A binder for this site on a bacterial acyltransferase had to cover a mixed surface, made largely of loops, where a tryptophan, a tyrosine and aliphatic side chains lay among charged groups and exposed backbone. Burying the nonpolar parts meant displacing water from polar neighbours that would then need new partners. All structures here were modelled, and every effect on binding is a prediction drawn from them, not a measurement.

Target sequence: MNIHKFNLIYSHFIKLFLIIFPDSPLVMRFRGWCYSLAMKKCGKNLQVASTAVLRGIENIYCGDNVYIGPNSYIMAREKITIESEVLIAMNCVVVDSNHGKDINANSYRYNRGSQAEIIIGKGSWIAANCVVTSGSNIKPGTLIPPCSVVRKQKD

Starting design, a 90-residue minibinder: DGDVSSAADKRLARKIERFLARMLRLAGKDDYKVVSVTKSGNTWTVTFKNSDGDTIIFELMVDADADEDPDDELDPAYLDAVYIAVEKAN

Predicted structure:
């Protein structure tokens, strides 16, 4: 079983066994601790809401005091760095990969596109319903308003 | 503040103000000062201004249990919804 497949199973059981408890700060920190054991690197006091989905956790780096809110979806195929004091609010999507168009099939479904790491700088607050896409480099202390799309800055 | 009257409301208002001030400090915006705090039900509106007249408005839906938490700081787990608006003076 490769590490990615193991972590899919592991994260599934974390969600399954902890869903019966209300999302108090204590429960969220315990869930965060469970996820931190499978992360590439993680600091102290990770909080993860019960409804958050973390995939590819072996490619996620977290600092201290990171909060990942309800219904947020984080999928790391390349590398996602969430620096200390980052607050990811509810319903956010953070994905470091995308499908590209397969010109021969005129479709996207099976074609892997680009992957580029995401960095969310220290103390940044990503408000509700934001999408952070591959290659995004969010500077430290950035306040991102709700319903924003953050993407790689053009050269 | 006109809408913040009960002892419980005042305790929670202080937690919210402290939390938001910390977030602004992390954002390099420690020159902003609170100018109003209002509530409607569980929704809080907190307005900060700096000396240039630039404004940041936070609208937070805060879980009622946040007042009962013994911790002096507002835990983000009690935030059900968050809105941030930034307005330049000119």
């Amino acid at each position: 079983m490769n590490i990615h497949k193991f972590n899919l199973i592991y994260s599934h059981f974390i969600k399954l066994f902890l869903i019966i408890f209300p999302d108090s700060p204590l429960v969220m920190r315990f869930r965060g601790w469970c996820y931190s054991l499978a992360m590439k690197k993680c600091g102290k006091n990770l909080q993860v809401a019960s409804t958050a989905v973390l995939r590819g956790i072996e490619n996620i780096y977290c600092g201290d005091n990171v909060y990942i809110g309800p219904n947020s979806y984080i999928m790391a195929r390349e590398k996602i760095t969430i620096e200390s004091e980052v607050l990811i609010a509810m319903n956010c999507v953070v994905v470091d990969s995308n499908h590209g168009k397969d010109i021969n099939a005129n479709s996207y479904r099976y074609n892997r596109g680009s992957q580029a790491e995401i960095i969310i700088g220290k103390g940044s607050w990503i408000a509700a319903n934001c999408v952070v896409t591959s290659g995004s480099n969010i500077k430290p202390g950035t306040l991102i308003p709700p319903c924003s799309v953050v993407r790689k800055q053009k050269d | 503040d006109g809408d913040v009257s009960s002892a419980a409301d005042k305790r929670l208002a202080r937690k919210i103000e402290r939390f938001l001030a910390r977030m602004l400090r992390l954002a390099g915006k420690d020159d902003y000062k609170v100018v109003s705090v209002t509530k409607s039900g569980n929704t809080w509106t907190v307005t900060f201004k700096n000396s240039d007249g630039d404004t940041i408005i936070f609208e937070l839906m805060v879980d009622a249990d946040a007042d009962e938490d013994p911790d002096d700081e507002l835990d983000p787990a009690y935030l059900d919804a968050v809105y941030i608006a930034v307005e330049k003076a000119n």

At the start, the binder's first helix (F19, L20, M23) and its strands (F58, V82, I84) surrounded target W125, with binder R22, L26 and A27 contacting nearby loops. A binder loop, D75 to Y78, lay across a second patch around target P25, R29 and Y67.

## Mutant 1: positions 26 and 77

According to the prediction, L to I at position 26 with A to K at position 77 made the binder worse at holding the target. In the starting design, helix residue L26 had rested against target E85 and G123, and loop residue A77 against target P25 and M28. The mutant could not be placed reliably. A long, charged lysine may have fitted poorly in the alanine's space, but the isoleucine could also have contributed.

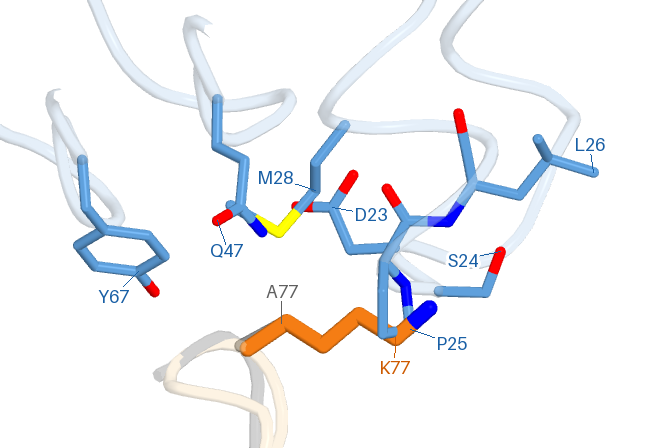
A to K at position 77, laid onto the earlier pose, with the old side chain gray, the new one orange and target residues, including P25, M28 and Y67, blue. The close-ups each come from a single predicted structure, whose polar contacts are dashed; the text follows the consensus of the predictions, so the two can differ.

## Mutant 2: positions 27, 75 and 77

Between the running best and a mutant with A to L at position 27, D to E at position 75 and A to D at position 77, the better predicted binder was the running best, by far. Binder A27 had touched target G141 and L143, while D75 had formed a salt bridge to target R29 and a hydrogen bond to Q47. No dependable pose emerged. Extra bulk, a longer acid and a charge beside nonpolar target P25 and M28 were all plausible causes.

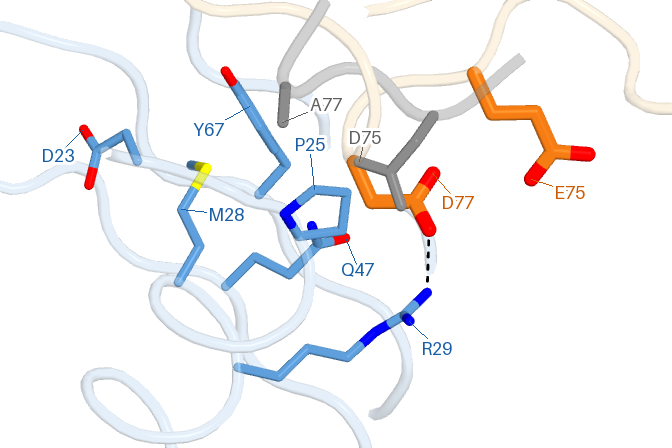
A to D at position 77 and D to E at position 75, with target P25, M28, R29 and Q47.

## Mutant 3: positions 17 and 81

With E to I at position 17 and A to N at position 81, predicted binding improved, and this mutant became the running best. Position 17, in the first helix, had no consistent target contact before or after. Position 81, in the fourth strand, only grazed target M90 with either side chain. The contacts did not explain the gain.

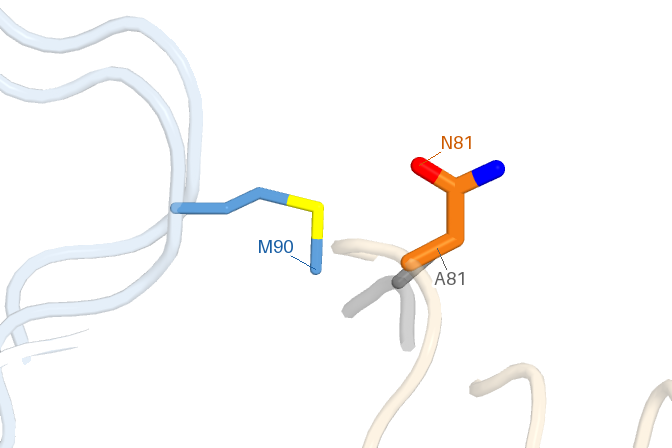
A to N at position 81, with target M90.

## Mutant 4: positions 78 and 82

After Y to R at position 78 and V to Y at position 82, the binder was predicted to hold the target far more loosely than the running best did. Loop residue Y78 had leaned on target P25, while strand residue V82, in that model, just brushed target A128 and P146. The mutant's placement was uncertain. It may have missed the aromatic ring against proline, or lacked room for tyrosine on the strand.

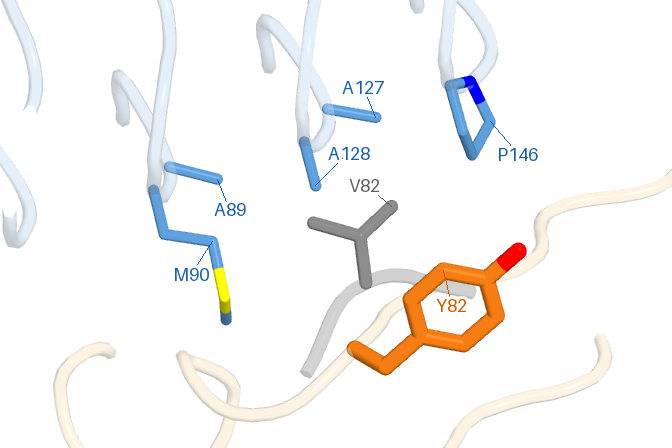
V to Y at position 82, with target M90, A127, A128 and P146.

## Mutant 5: positions 76, 81 and 84

In this binder, P to M at position 76, N to V at position 81 and I to V at position 84 together sharply reduced predicted binding. Binder P76 had sat against target Y67 and L87, N81 near M90, and I84 against W125. The new contacts could not be established. Proline restricts the backbone, so its loss may have loosened the loop, while the shorter valine at 84 offered the tryptophan less surface.

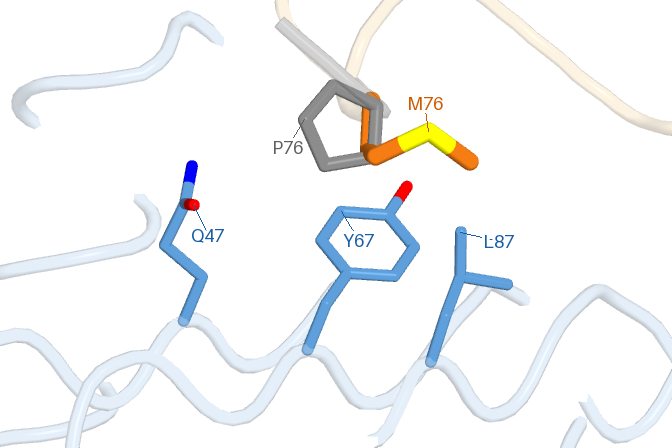
P to M at position 76, with target Q47, Y67 and L87.

## Mutant 6: positions 20 and 77

L to H at position 20 with A to S at position 77 was predicted to be highly detrimental to binding, relative to the running best. Both substitutions added polarity at nonpolar contacts: binder L20 on target W125, and A77 on target P25 and M28. Burying polar groups without partners is costly, although no trustworthy pose was available to confirm this reading. Position 77 was never changed alone, so its own share stayed unknown.

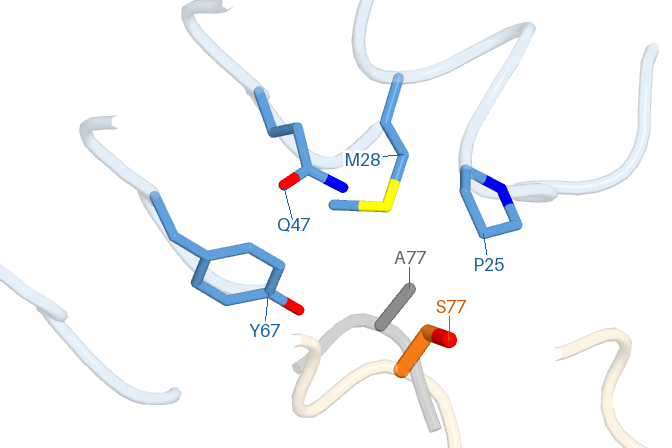
A to S at position 77, with target P25, M28, Q47 and Y67.

## Mutant 7: position 68

According to the prediction, E to D at position 68 left the binder about as good at holding the target, and the running best was retained. Neither acid, in the second helix, made a lasting target contact, which probably made the shortening easy to tolerate. Elsewhere, binder Y83 regained its starting contact with target P146, to no evident benefit.

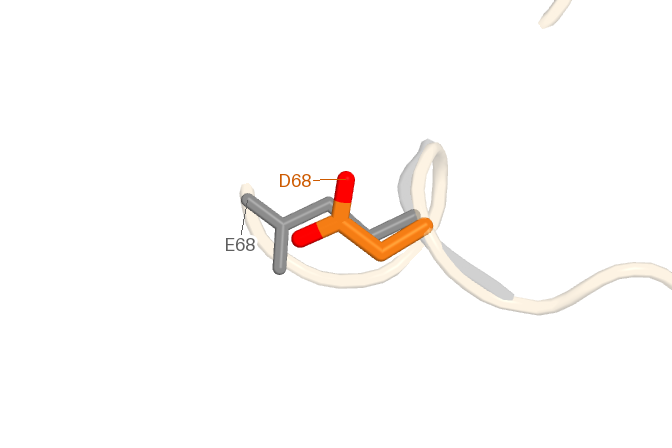
E to D at position 68, with no target residue near enough to be drawn.

## Mutant 8: positions 76 and 78

Of the running best and a mutant with P to F at position 76 and Y to F at position 78, the running best was computed to bind much better. The mutant found no well-defined position on the target. Phenylalanine at 78 preserved the ring that had met target P25, so suspicion fell more on replacing the compact proline beside target Y67 and L87. A role for the lost hydroxyl could not be excluded.

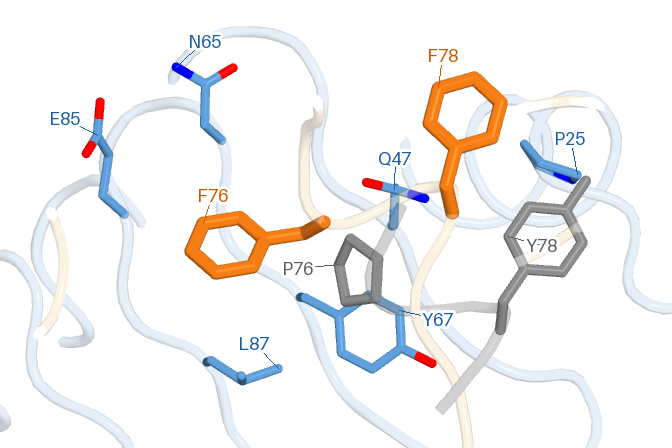
P to F at position 76 and Y to F at position 78, with target P25, Y67 and L87.

## Mutant 9: position 23

With M to R at position 23, modelled binding improved, and the substitution joined the running best. Methionine, in the first helix, had lain against target W125. Arginine kept that contact, added target L87, and hydrogen bonded to the backbone of target E85, G123 and S124. It apparently suited both sides of the local chemistry, its aliphatic stem covering nonpolar surface while its guanidinium group supplied donors for backbone carbonyls.

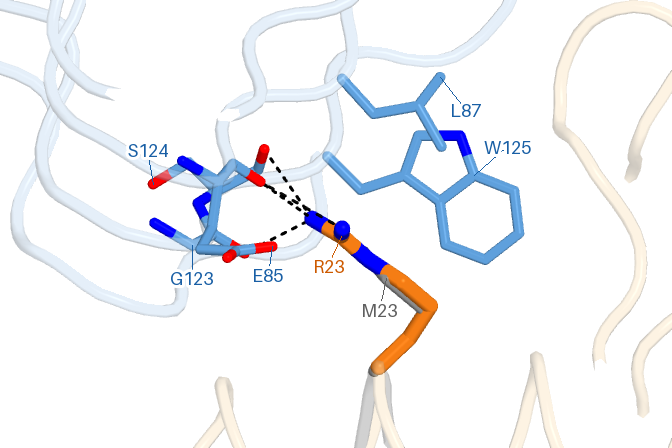
M to R at position 23, with target E85, L87, G123, S124 and W125.

## Mutant 10: positions 27, 80 and 82

After A to V at position 27, D to M at position 80 and V to I at position 82, the binder's predicted hold was far looser than that of the running best. V27 kept target G141 but lost L143, and I82 left target W125 and only skimmed M90. Strand position 80 grazed M90 either way. Binder R23 also lost its bond to target S124, L26 its contact with G123, and A77 its contact with M28. Such scattered losses suggested that added bulk had shifted the binder.

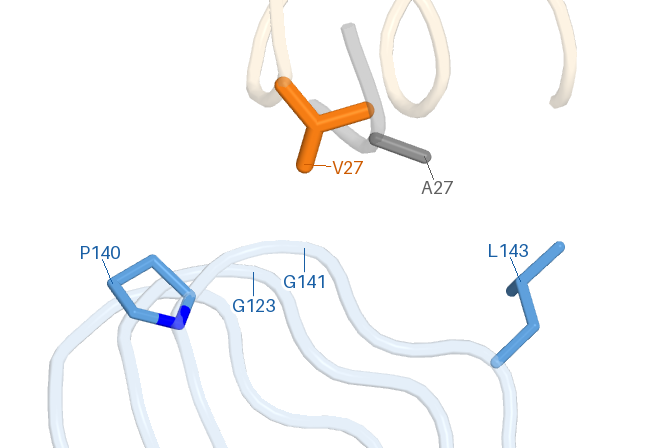
A to V at position 27, with target G123, P140, G141 and L143.

## Mutant 11: positions 19 and 58

In this binder, F to I at position 19 with F to W at position 58 greatly reduced computed binding. Helix residue F19 had covered target L87 and W125, and F58 had met W125 from the third strand. The mutant's docking was unresolved. Removing one ring and enlarging the other may have spoiled the fit around the tryptophan, even though both replacements were hydrophobic.

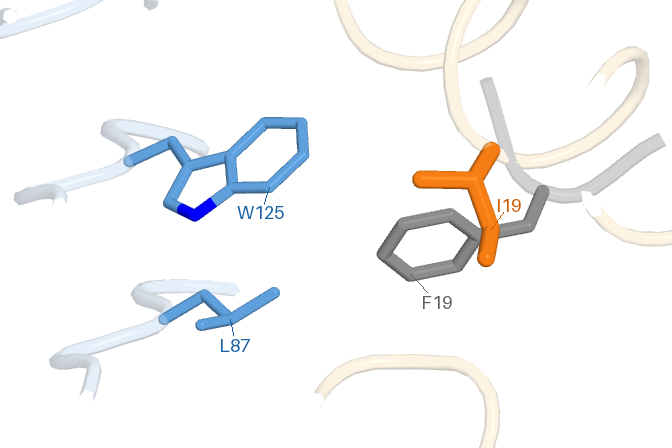
F to I at position 19, laid onto the earlier pose, with target L87 and W125.

## Mutant 12: position 23

R to T at position 23 was expected to be very detrimental to binding, compared with the running best. Threonine made only glancing contact with target W125 and L143, and seemed too short to reach the backbone that arginine had bonded. Binder A27 came away from target L143, and V82 from W125. New contacts did not compensate: binder F58 met target L143, and Y83 lay against W125 and hydrogen bonded to its backbone.

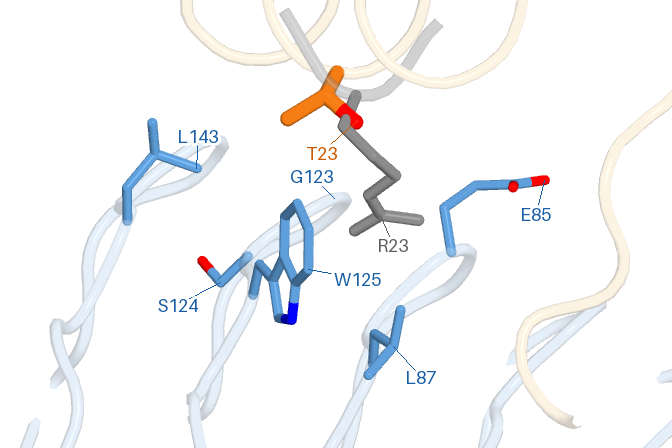
R to T at position 23, with target E85, G123, S124, W125 and L143.

## Mutant 13: position 75

According to the prediction, D to Y at position 75 made the binder far worse at holding the target. Tyrosine still touched target P25, but the loop lost its salt bridge to target R29 and its hydrogen bond to Q47. Because this substitution stood alone, it implied that the aspartate's value lay in polar pairing that a large neutral ring could not replace.

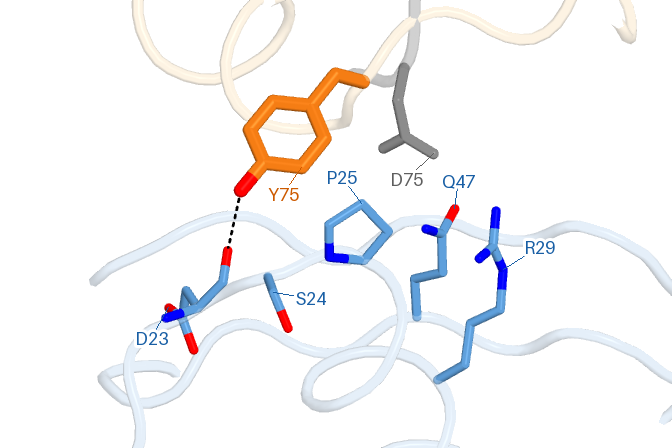
D to Y at position 75, with target P25, R29 and Q47.

## Mutant 14: positions 1, 64 and 85

With D to G at position 1, A to P at position 64 and A to E at position 85, predicted binding improved, and all were carried into the running best. These binder positions lay at the N terminus, in the second helix and in the fourth strand. None engaged the target steadily before or after, so the contacts offered no explanation and no single substitution could be credited.

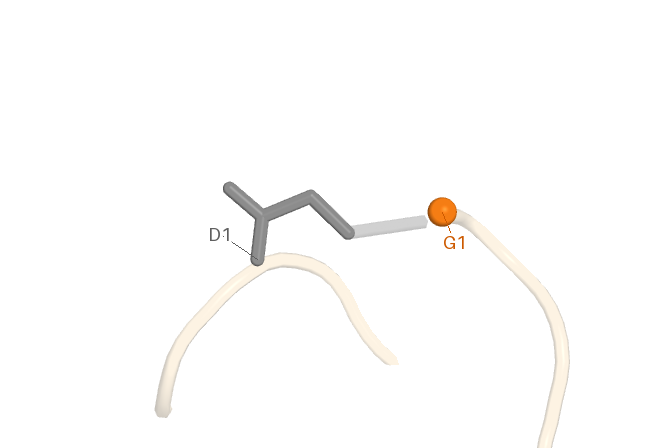
D to G at position 1, with no target residue close enough to appear.

## Mutant 15: position 22

Between the running best and the mutant with R to A at position 22, the better predicted binder was the running best. From the first helix, R22 had formed a salt bridge with target E85, whereas alanine made no persistent contact. Losing that charge pair was the likely cost.

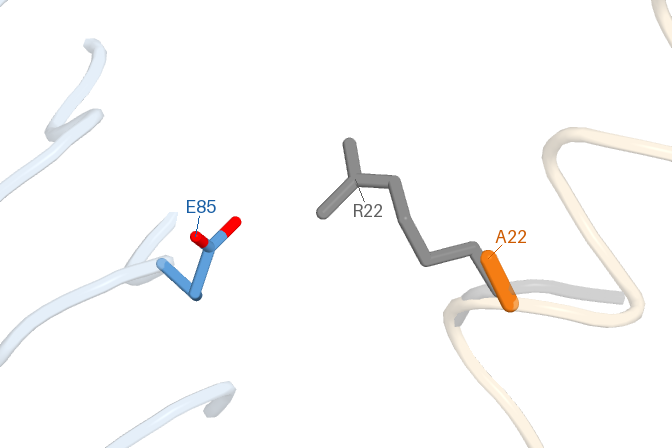
R to A at position 22, with target E85.

## The final design and the target's preferences

The overall best was mutant 14, predicted to bind far better than the start, with a confidently modelled interface. It combined the substitutions of mutants 3, 9 and 14, giving binder G1, I17, R23, P64, N81 and E85.

Final sequence: GGDVSSAADKRLARKIIRFLARRLRLAGKDDYKVVSVTKSGNTWTVTFKNSDGDTIIFELMVDPDADEDPDDELDPAYLDNVYIEVEKAN

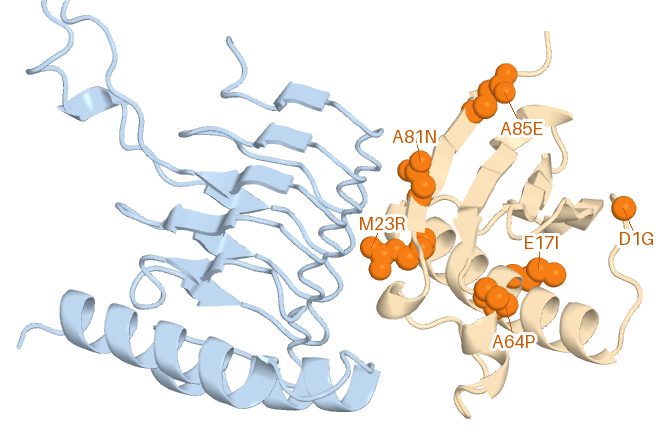
The whole final complex, with the target pale blue, the binder pale orange and side chains that differ from the start as orange spheres.

The predictions favored a close hydrophobic fit around target W125, supplied by binder F19, L20, F58 and V82, with I84 on target L143, L26 on E85 and G123, and a small A27 on G141. On the second patch they favored binder P76 against target Y67 and L87, a small nonpolar A77 against P25 and M28, and an aromatic Y78 against P25. These preferences came from combined substitutions and remained tentative for any one position.

The clearest evidence concerned polar contacts. The models favored arginine at binder position 23 to reach the target backbone beside W125, aspartate at 75 to pair with target R29 and Q47, and arginine at 22 to pair with target E85. They argued against removing those partners and, less directly, against enlarging binder positions 27 or 82, replacing the proline at 76, or putting polarity at 20 or 77.